User: The target is the sulfurtransferase TusA: MSEAAKVPSVQLNTRGLRCPEPVMMLHQAIRKAKAGDIVEVLATDPSTSWDIPKFCMHLGHELLLKEESLDENSNTEYRYLVQKG

The starting binder is this nanobody: QVQLVESGGGLVQPGGSLRLSCAASGSIKEIFLMGWYRQAPGKQRELVAHISKFGSIEYADSVKGRFTISRDNAKNTVYLQMNSLKPEDTAVYYCNERGIDDDDDDVDPSGFYNSWGQGTQVTVSS

Folding the sequences together gives this model.
Amino acid sequence: MSEAAKVPSVQLNTRGLRCPEPVMMLHQAIRKAKAGDIVEVLATDPSTSWDIPKFCMHLGHELLLKEESLDENSNTEYRYLVQKG
Amino acid sequence: QVQLVESGGGLVQPGGSLRLSCAASGSIKEIFLMGWYRQAPGKQRELVAHISKFGSIEYADSVKGRFTISRDNAKNTVYLQMNSLKPEDTAVYYCNERGIDDDDDDVDPSGFYNSWGQGTQVTVSS
Repeated sequence: MSEAAKVPSVQLNTRGLRCPEPVMMLHQAIRKAKAGDIVEVLATDPSTSWDIPKFCMHLGHELLLKEESLDENSNTEYRYLVQKG
Repeated sequence: QVQLVESGGGLVQPGGSLRLSCAASGSIKEIFLMGWYRQAPGKQRELVAHISKFGSIEYADSVKGRFTISRDNAKNTVYLQMNSLKPEDTAVYYCNERGIDDDDDDVDPSGFYNSWGQGTQVTVSS
């Protein structure tokens, strides 16, 4: 698999946004995307760790990456790569 | 526009139960969040419970263990089962829904809706 296949075509910065806005923005971005396109989502709302994987499963998209990290204050940040099916 | 129709409020004794329902209708593309807020006289509207399209649930601390939110996706209906009611639960309860009512594929919030019901009175008194 080439690195080009993992390059997102769209990045959604949803840091600071709360449920349901991150997954609603993802939904709209995926609708605009072509099959195989990758949408990157950056988030701070912990509900995304449930909602985005379920979004992918229910709507037939692939979750290529679910990544958690901590900022300098030990707050969790999330990064997702969603490939349109 | 999305219209919300609430039912199930009323007068009940302390320790009693009520079940609220809220059905959504109108120009709905997708519903992403359904929930309940309440407002007692002289207080700000506060979250009681909400449930996302994908199953994440949040309750106010004051109602945990006593209230249960659920939804029927086929009917676009959200329910709030309220058990062990206390006088402090007396308030107007509002149904709230957030989602998409526009098919233009815009990712900014202009296509998102945030709709409220008219409210239903819940009174817990002996």

Expert: All structures and outcomes here are computed predictions, with no experiment to confirm them.

User: In the binder, L33 touches target P20, and I100 touches target H27 and Q28. Binder F54 rests against target V23, D51, K54 and F55, with a backbone hydrogen bond to W50. Is the L33F/F54W/I100V variant an upgrade or a downgrade for binding?

Expert: A predicted downgrade. No reliable pose emerges, so the new contacts are unknown. The larger rings at 33 and 54 may crowd the interface, but the swaps cannot be judged separately. The starting sequence remains the working design.

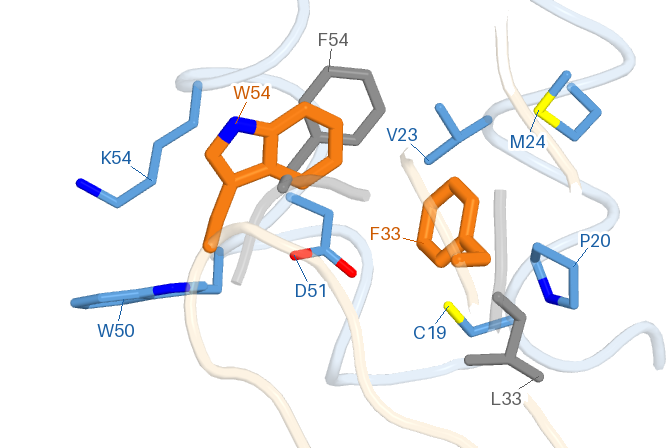
Binder swaps F54W and L33F near target P20, V23, W50 and D51, with old side chains gray, new ones orange and target residues blue. Throughout, dashed lines are the polar contacts of just the one model drawn; the discussion ignores those that don't recur across predictions.

User: Binder I100 lies against target H27 and Q28, and binder V107 against target Q28 and A29. Does I100Y/V107Y do anything to binding?

Expert: Yes, it is predicted to weaken it greatly, and the binder cannot be placed with confidence. Two tyrosines may be too bulky where CDR3 meets this target helix.

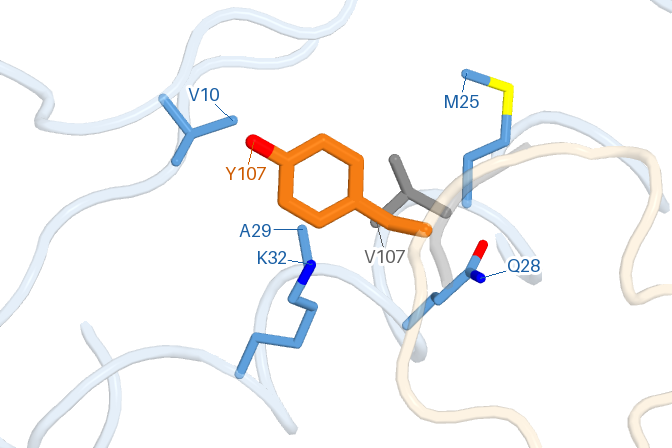
Binder swap V107Y beside target M25, Q28, A29 and K32.

User: Binder F54 sits among target V23, D51, K54 and F55, while binder F112 covers target M24, M25 and Q28. Which direction does binding move with F54L/F112V?

Expert: Sharply downward in the prediction, with no dependable pose. Both replacements are still hydrophobic, which suggests that ring size or shape matters at one or both sites.

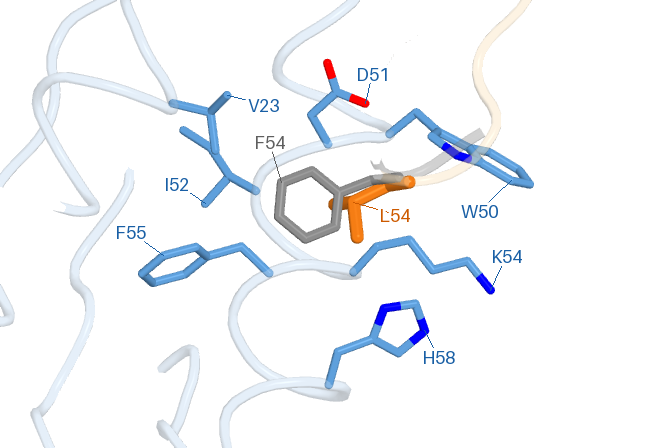
Binder swap F54L, laid onto the earlier pose, among target V23, D51, K54 and F55.

User: Binder G99 grazes target M24, next to the M24 to Q28 stretch that binder I100 and F112 contact. Is G99M/I100D/F112V favourable or unfavourable?

Expert: Strongly unfavourable, as modelled, and the pose is uncertain. Losing glycine's flexibility, putting a charge at a packing position and removing a ring could each contribute.

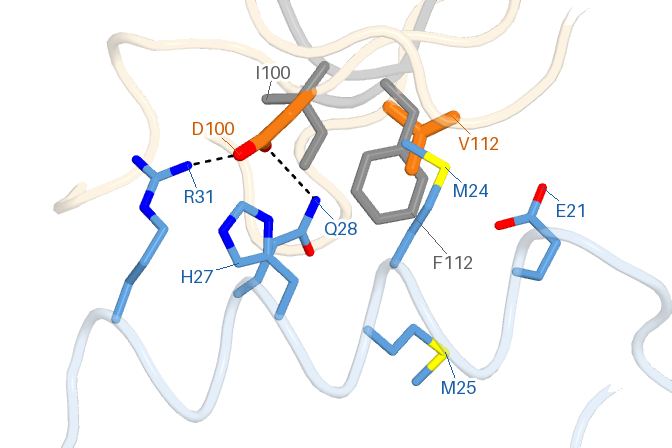
Binder swaps I100D and F112V near target M24, M25, H27 and Q28.

User: Binder S52 hydrogen-bonds to target D51, and binder D106 has a backbone hydrogen bond to target Q28. Does S52T/D106T give the target a stronger partner than the working design?

Expert: Yes, a stronger predicted partner, and it becomes the working design. Both threonines keep those bonds, so the contacts do not readily explain the gain. Threonine's branched side chain may steady a loop, while at 52 it also preserves a hydroxyl suited to the target's carboxylate.

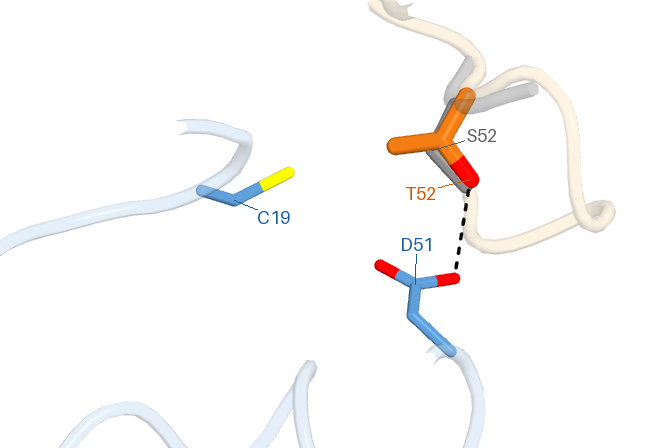
Binder swap S52T beside target C19 and D51.

User: Binder T106 now has that backbone bond to target Q28, and binder D108 just brushes target M25. Is T106S/D108L an upgrade or a downgrade?

Expert: A computed downgrade. S106 keeps the bond, but L108 finds no lasting contact. Binder S56 also loses its hydrogen bond to target D51, and binder V107 comes off target M25, so the cost may be indirect.

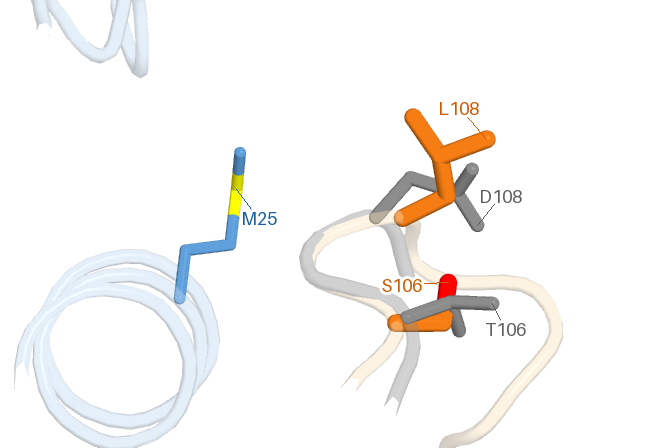
Binder swaps T106S and D108L with target M25.

User: Binder I100 rests on target Q28. Binder G55 only skims target W50, as binder D105 does target Q28, R31 and K32. Does G55V/I100V/D105Y affect binding at all?

Expert: Yes, predicted binding is much weaker, with no trustworthy pose. Valine may strain a CDR2 turn that suits glycine, or tyrosine may be a poor substitute for an acid near basic target residues. Neither idea is tested alone.

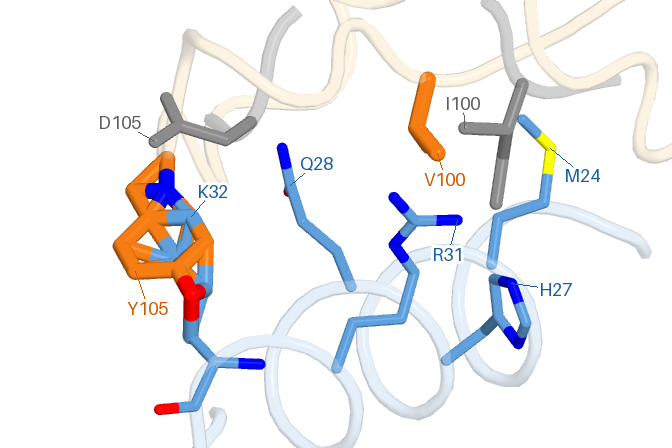
Binder swaps I100V and D105Y near target H27, Q28, R31 and K32.

User: Binder T52 hydrogen-bonds to target D51, and binder I100 contacts target Q28. Which way does binding go with T52D/I100L?

Expert: Steeply downward, by prediction. No clear pose is available, but aspartate at 52 would face another negative charge in target D51. Repulsion is a plausible cause, though leucine's different shape at 100 could also matter.

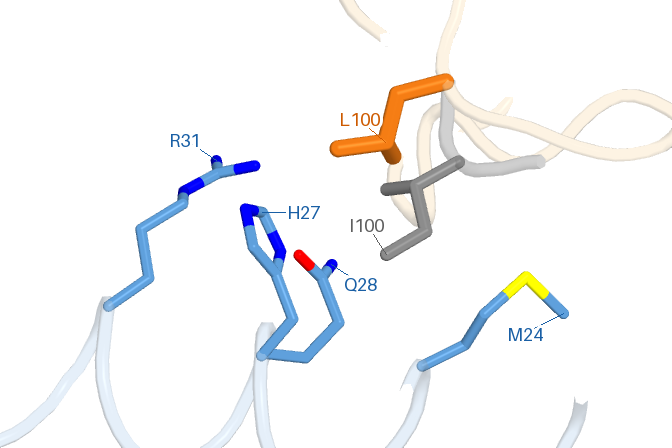
Binder swap I100L, overlaid on the earlier pose, near target M24, H27, Q28 and R31.

User: Binder L33 sits against target C19 and P20, while binder G55 and D108 lightly touch target W50 and M25, respectively. State whether L33D/G55L/D108N is favourable or unfavourable.

Expert: Very unfavourable in the prediction, which leaves the binder's placement unsettled. Aspartate seems ill suited to a nonpolar cysteine and proline patch. This is also another losing variant that replaces binder G55, so the blame may be shared.

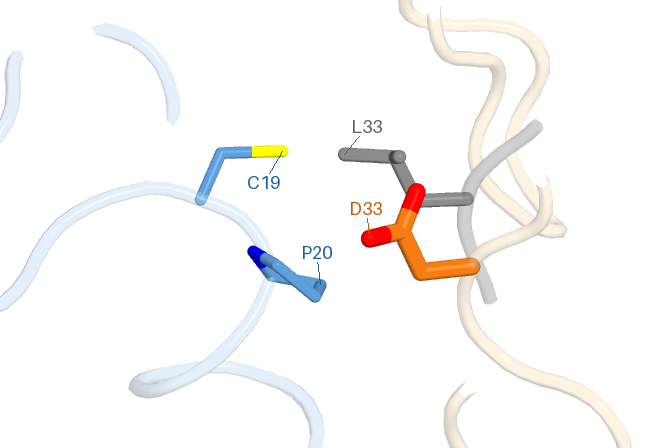
Binder swap L33D beside target C19 and P20.

User: Binder L33 touches target C19 and P20. Binder R98 also touches P20 and forms a salt bridge with target E21, while binder D102 has no stable contact. Does L33I/R98L/D102E make a stronger partner?

Expert: No, it is expected to be a far weaker one, and there is no reliable pose. Leucine cannot form the salt bridge, but that need not be the cause, since isoleucine's branching could also disturb the fit at 33.

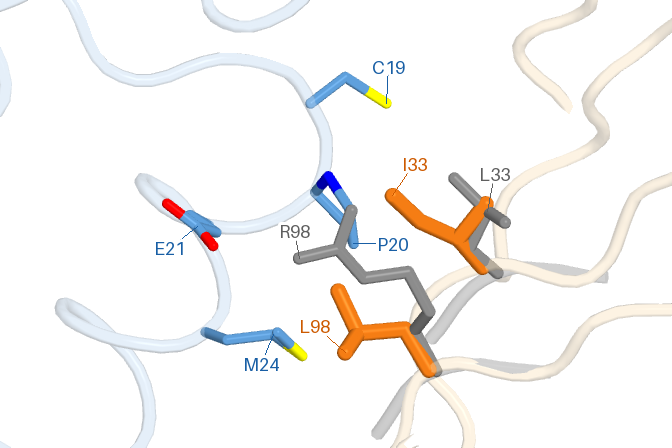
Binder swaps R98L and L33I, laid onto the earlier pose, near target C19, P20 and E21.

User: Binder R98 contacts target P20 and E21, and binder F112 lies on target M24 and M25. Is R98Q/F112P an upgrade or a downgrade?

Expert: A large predicted downgrade, without a credible pose. Proline removes the ring that covers the methionines and restricts the backbone, which could disrupt CDR3. This pair does not reveal what R98Q does by itself.

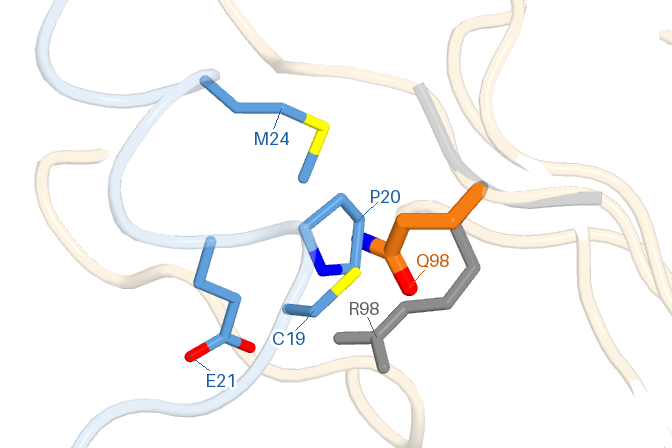
Binder swap R98Q, overlaid on the earlier pose, near target P20, E21 and M24.

User: Binder E30 hardly reaches target H27, binder F32 lies against target P20, V23, M24 and H27, and binder I100 meets target Q28. Does E30F/F32Y/I100V do anything to binding?

Expert: Yes, it strengthens predicted binding, and this becomes the working design. F30 settles against target H27 and F55. Y32 keeps target P20, V23 and M24 and adds a hydrogen bond to D51, while V100 contacts target M24 and H27.

Elsewhere, binder D102 gains contact with target R31, binder F54 leaves target V23, and binder D104 and T106 lose their backbone bonds to target Q28. The added aromatic packing and the tyrosine hydroxyl plausibly outweigh those losses, though no single swap can take the credit.

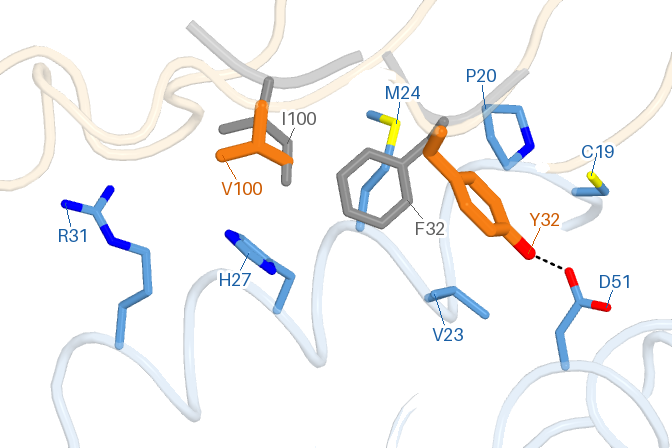
Binder swaps F32Y and I100V among target P20, V23, M24, H27 and D51.

User: Binder F54 now touches target D51, K54, F55 and H58 and keeps its backbone bond to W50. Binder S56 hydrogen-bonds to target D51, and binder P109 has no consistent contact. Which direction does binding move with F54A/S56P/P109K?

Expert: Far downward, as computed, with no convincing pose. Alanine strips away a well-packed ring and proline removes a hydrogen bond donor, so CDR2 probably loses much of its hold on this helix.

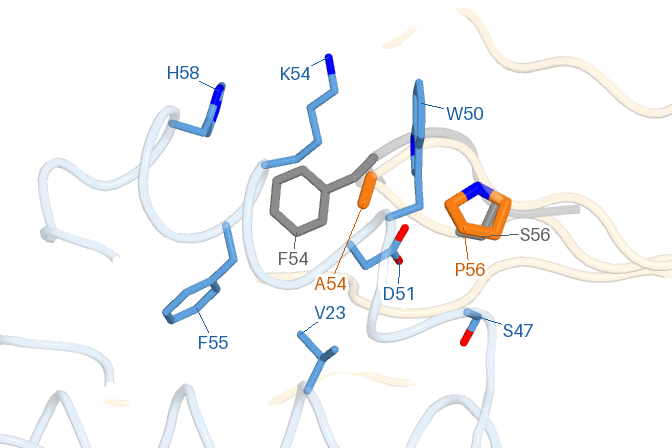
Binder swaps F54A and S56P, laid onto the earlier pose, near target W50, D51, K54 and F55.

User: Binder K53 makes no lasting contact, and binder R98 still touches target P20 and pairs with E21. Is K53F/R98Q favourable or unfavourable?

Expert: Favourable in the prediction, and both swaps join the working design. F53 rests against target H58, and Q98 against target M24. Binder F30 gains target H58 and L59, and binder V100 gains target Q28.

The salt bridge to target E21 is gone, as is one between binder D102 and target R31. Broader aromatic packing around target H58 may more than compensate. Since R98Q is tolerated here, F112P looks the likelier culprit in R98Q/F112P, although the surrounding sequence differs.

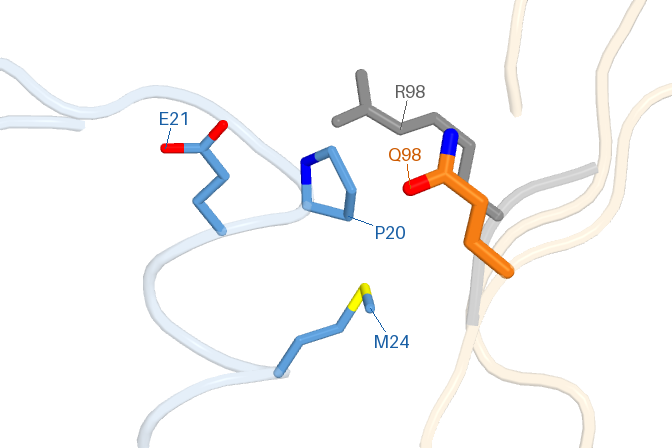
Binder swap R98Q beside target P20, E21 and M24.

User: Binder F30 contacts target H27, H58 and L59, binder F54 lies along the target helix from W50 to H58, and binder Y113 grazes target M24. Does F30V/F54Q/Y113F give the target a stronger partner?

Expert: No, a much weaker one by prediction, and its position is unresolved. A small valine and a polar glutamine probably cannot replace the broad nonpolar faces of the rings at 30 and 54.

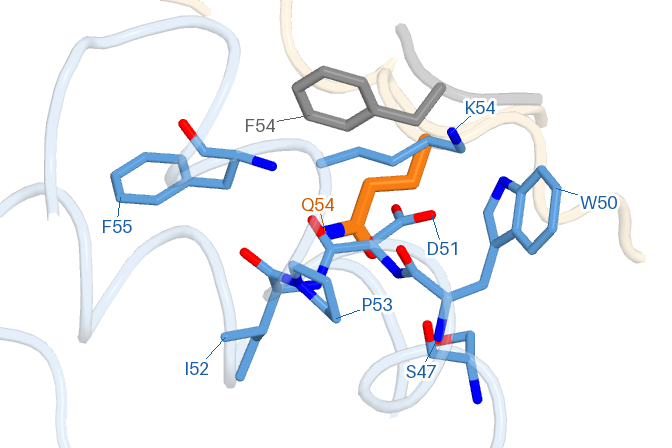
Binder swap F54Q, overlaid on the earlier pose, near target W50, D51, K54 and F55.

User: Binder L33 touches target P20, binder D102 leans on and hydrogen-bonds to target H27, and binder G111 brushes target R31. Is L33N/D102S/G111S an upgrade or a downgrade?

Expert: A major downgrade, as modelled. N33 still touches target P20, but neither serine holds a contact, and the pose shifts. Binder Y32 leaves target P20 and hydrogen-bonds to H27, binder F54 regains target V23, and binder F30 loses target H58 and L59. A more polar residue at 33 or the missing bond from 102 may let the binder slide.

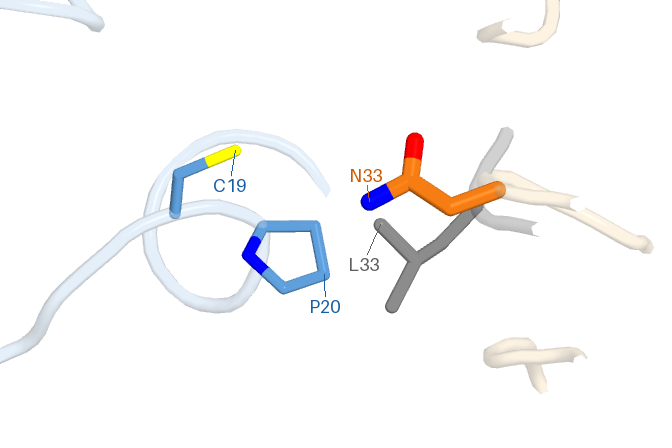
Binder swap L33N beside target C19 and P20.

User: Binder Y32 and T52 both hydrogen-bond to target D51, and the tyrosine also covers target P20 and V23. Does Y32F/T52S change binding at all?

Expert: Yes, restoring these starting residues greatly weakens predicted binding. F32 touches target P20, V23 and M24 but has no hydroxyl for D51, which S52 now scarcely reaches. The pose shifts, pulling binder F30 and F53 off target H58 and bringing binder K29 close to the like-charged target R31. The paired bonds to D51 probably help orient the whole binder.

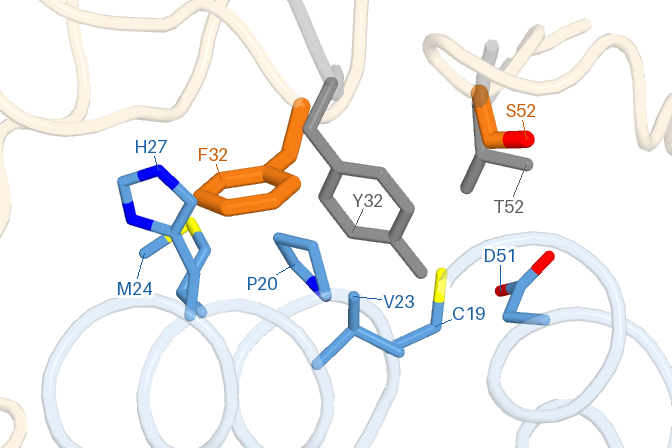
Binder swaps Y32F and T52S near target P20, V23, M24 and D51.

User: Binder F53 and F54 both contact target H58, and F54 also engages target W50, D51, K54 and F55. Which way does binding move with F53L/F54S?

Expert: A long way downward in the prediction, with no secure pose. Losing the neighbouring rings likely leaves too little surface against this helix. Every variant that replaces binder F54 fares worse, though each carries other swaps too.

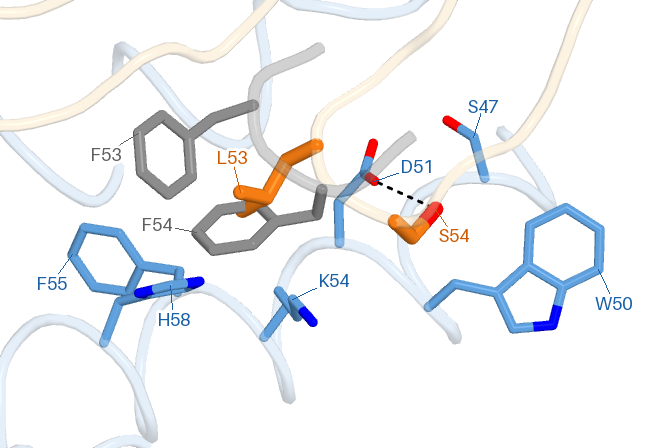
Binder swaps F54S and F53L near target W50, D51, K54, F55 and H58.

User: Which design comes out best overall?

Expert: The working design carrying E30F/F32Y/S52T/K53F/R98Q/I100V/D106T. It has a confidently modelled interface and is predicted to bind far better than the start. Its sequence is: QVQLVESGGGLVQPGGSLRLSCAASGSIKFIYLMGWYRQAPGKQRELVAHITFFGSIEYADSVKGRFTISRDNAKNTVYLQMNSLKPEDTAVYYCNEQGVDDDDDTVDPSGFYNSWGQGTQVTVSS

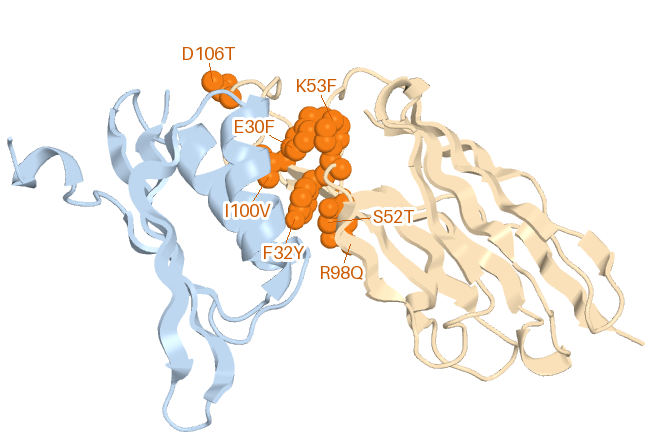
The whole final complex, with the target pale blue, the binder pale orange and side chains that differ from the start as orange spheres.

User: What does this target want from a binder?

Expert: The predictions favour hydroxyl groups around target D51, supplied by binder Y32, T52 and S56. They also favour aromatic rings at binder 30, 53 and 54, gathered around target H58 and the nearby helical surface. Binder L33 and the ring of Y32 give target P20 nonpolar cover.

Along target M24, H27 and Q28, the favoured binder has a compact V100, an aromatic F112 and a hydrogen bond from D102. Binder E58 pairs with target R18, and CDR3 makes backbone hydrogen bonds to target R31. A salt bridge to target E21 appears dispensable, since a neutral Q98 serves in the best design.

The predictions argue against acids at binder 33, 52 or 100, replacing the phenylalanines at 54 or 112, enlarging G55, tyrosines at 100 and 107 together, and prolines at 56 or 112. All these swaps come in combinations, so the overall pattern is better supported than the verdict on any one of them.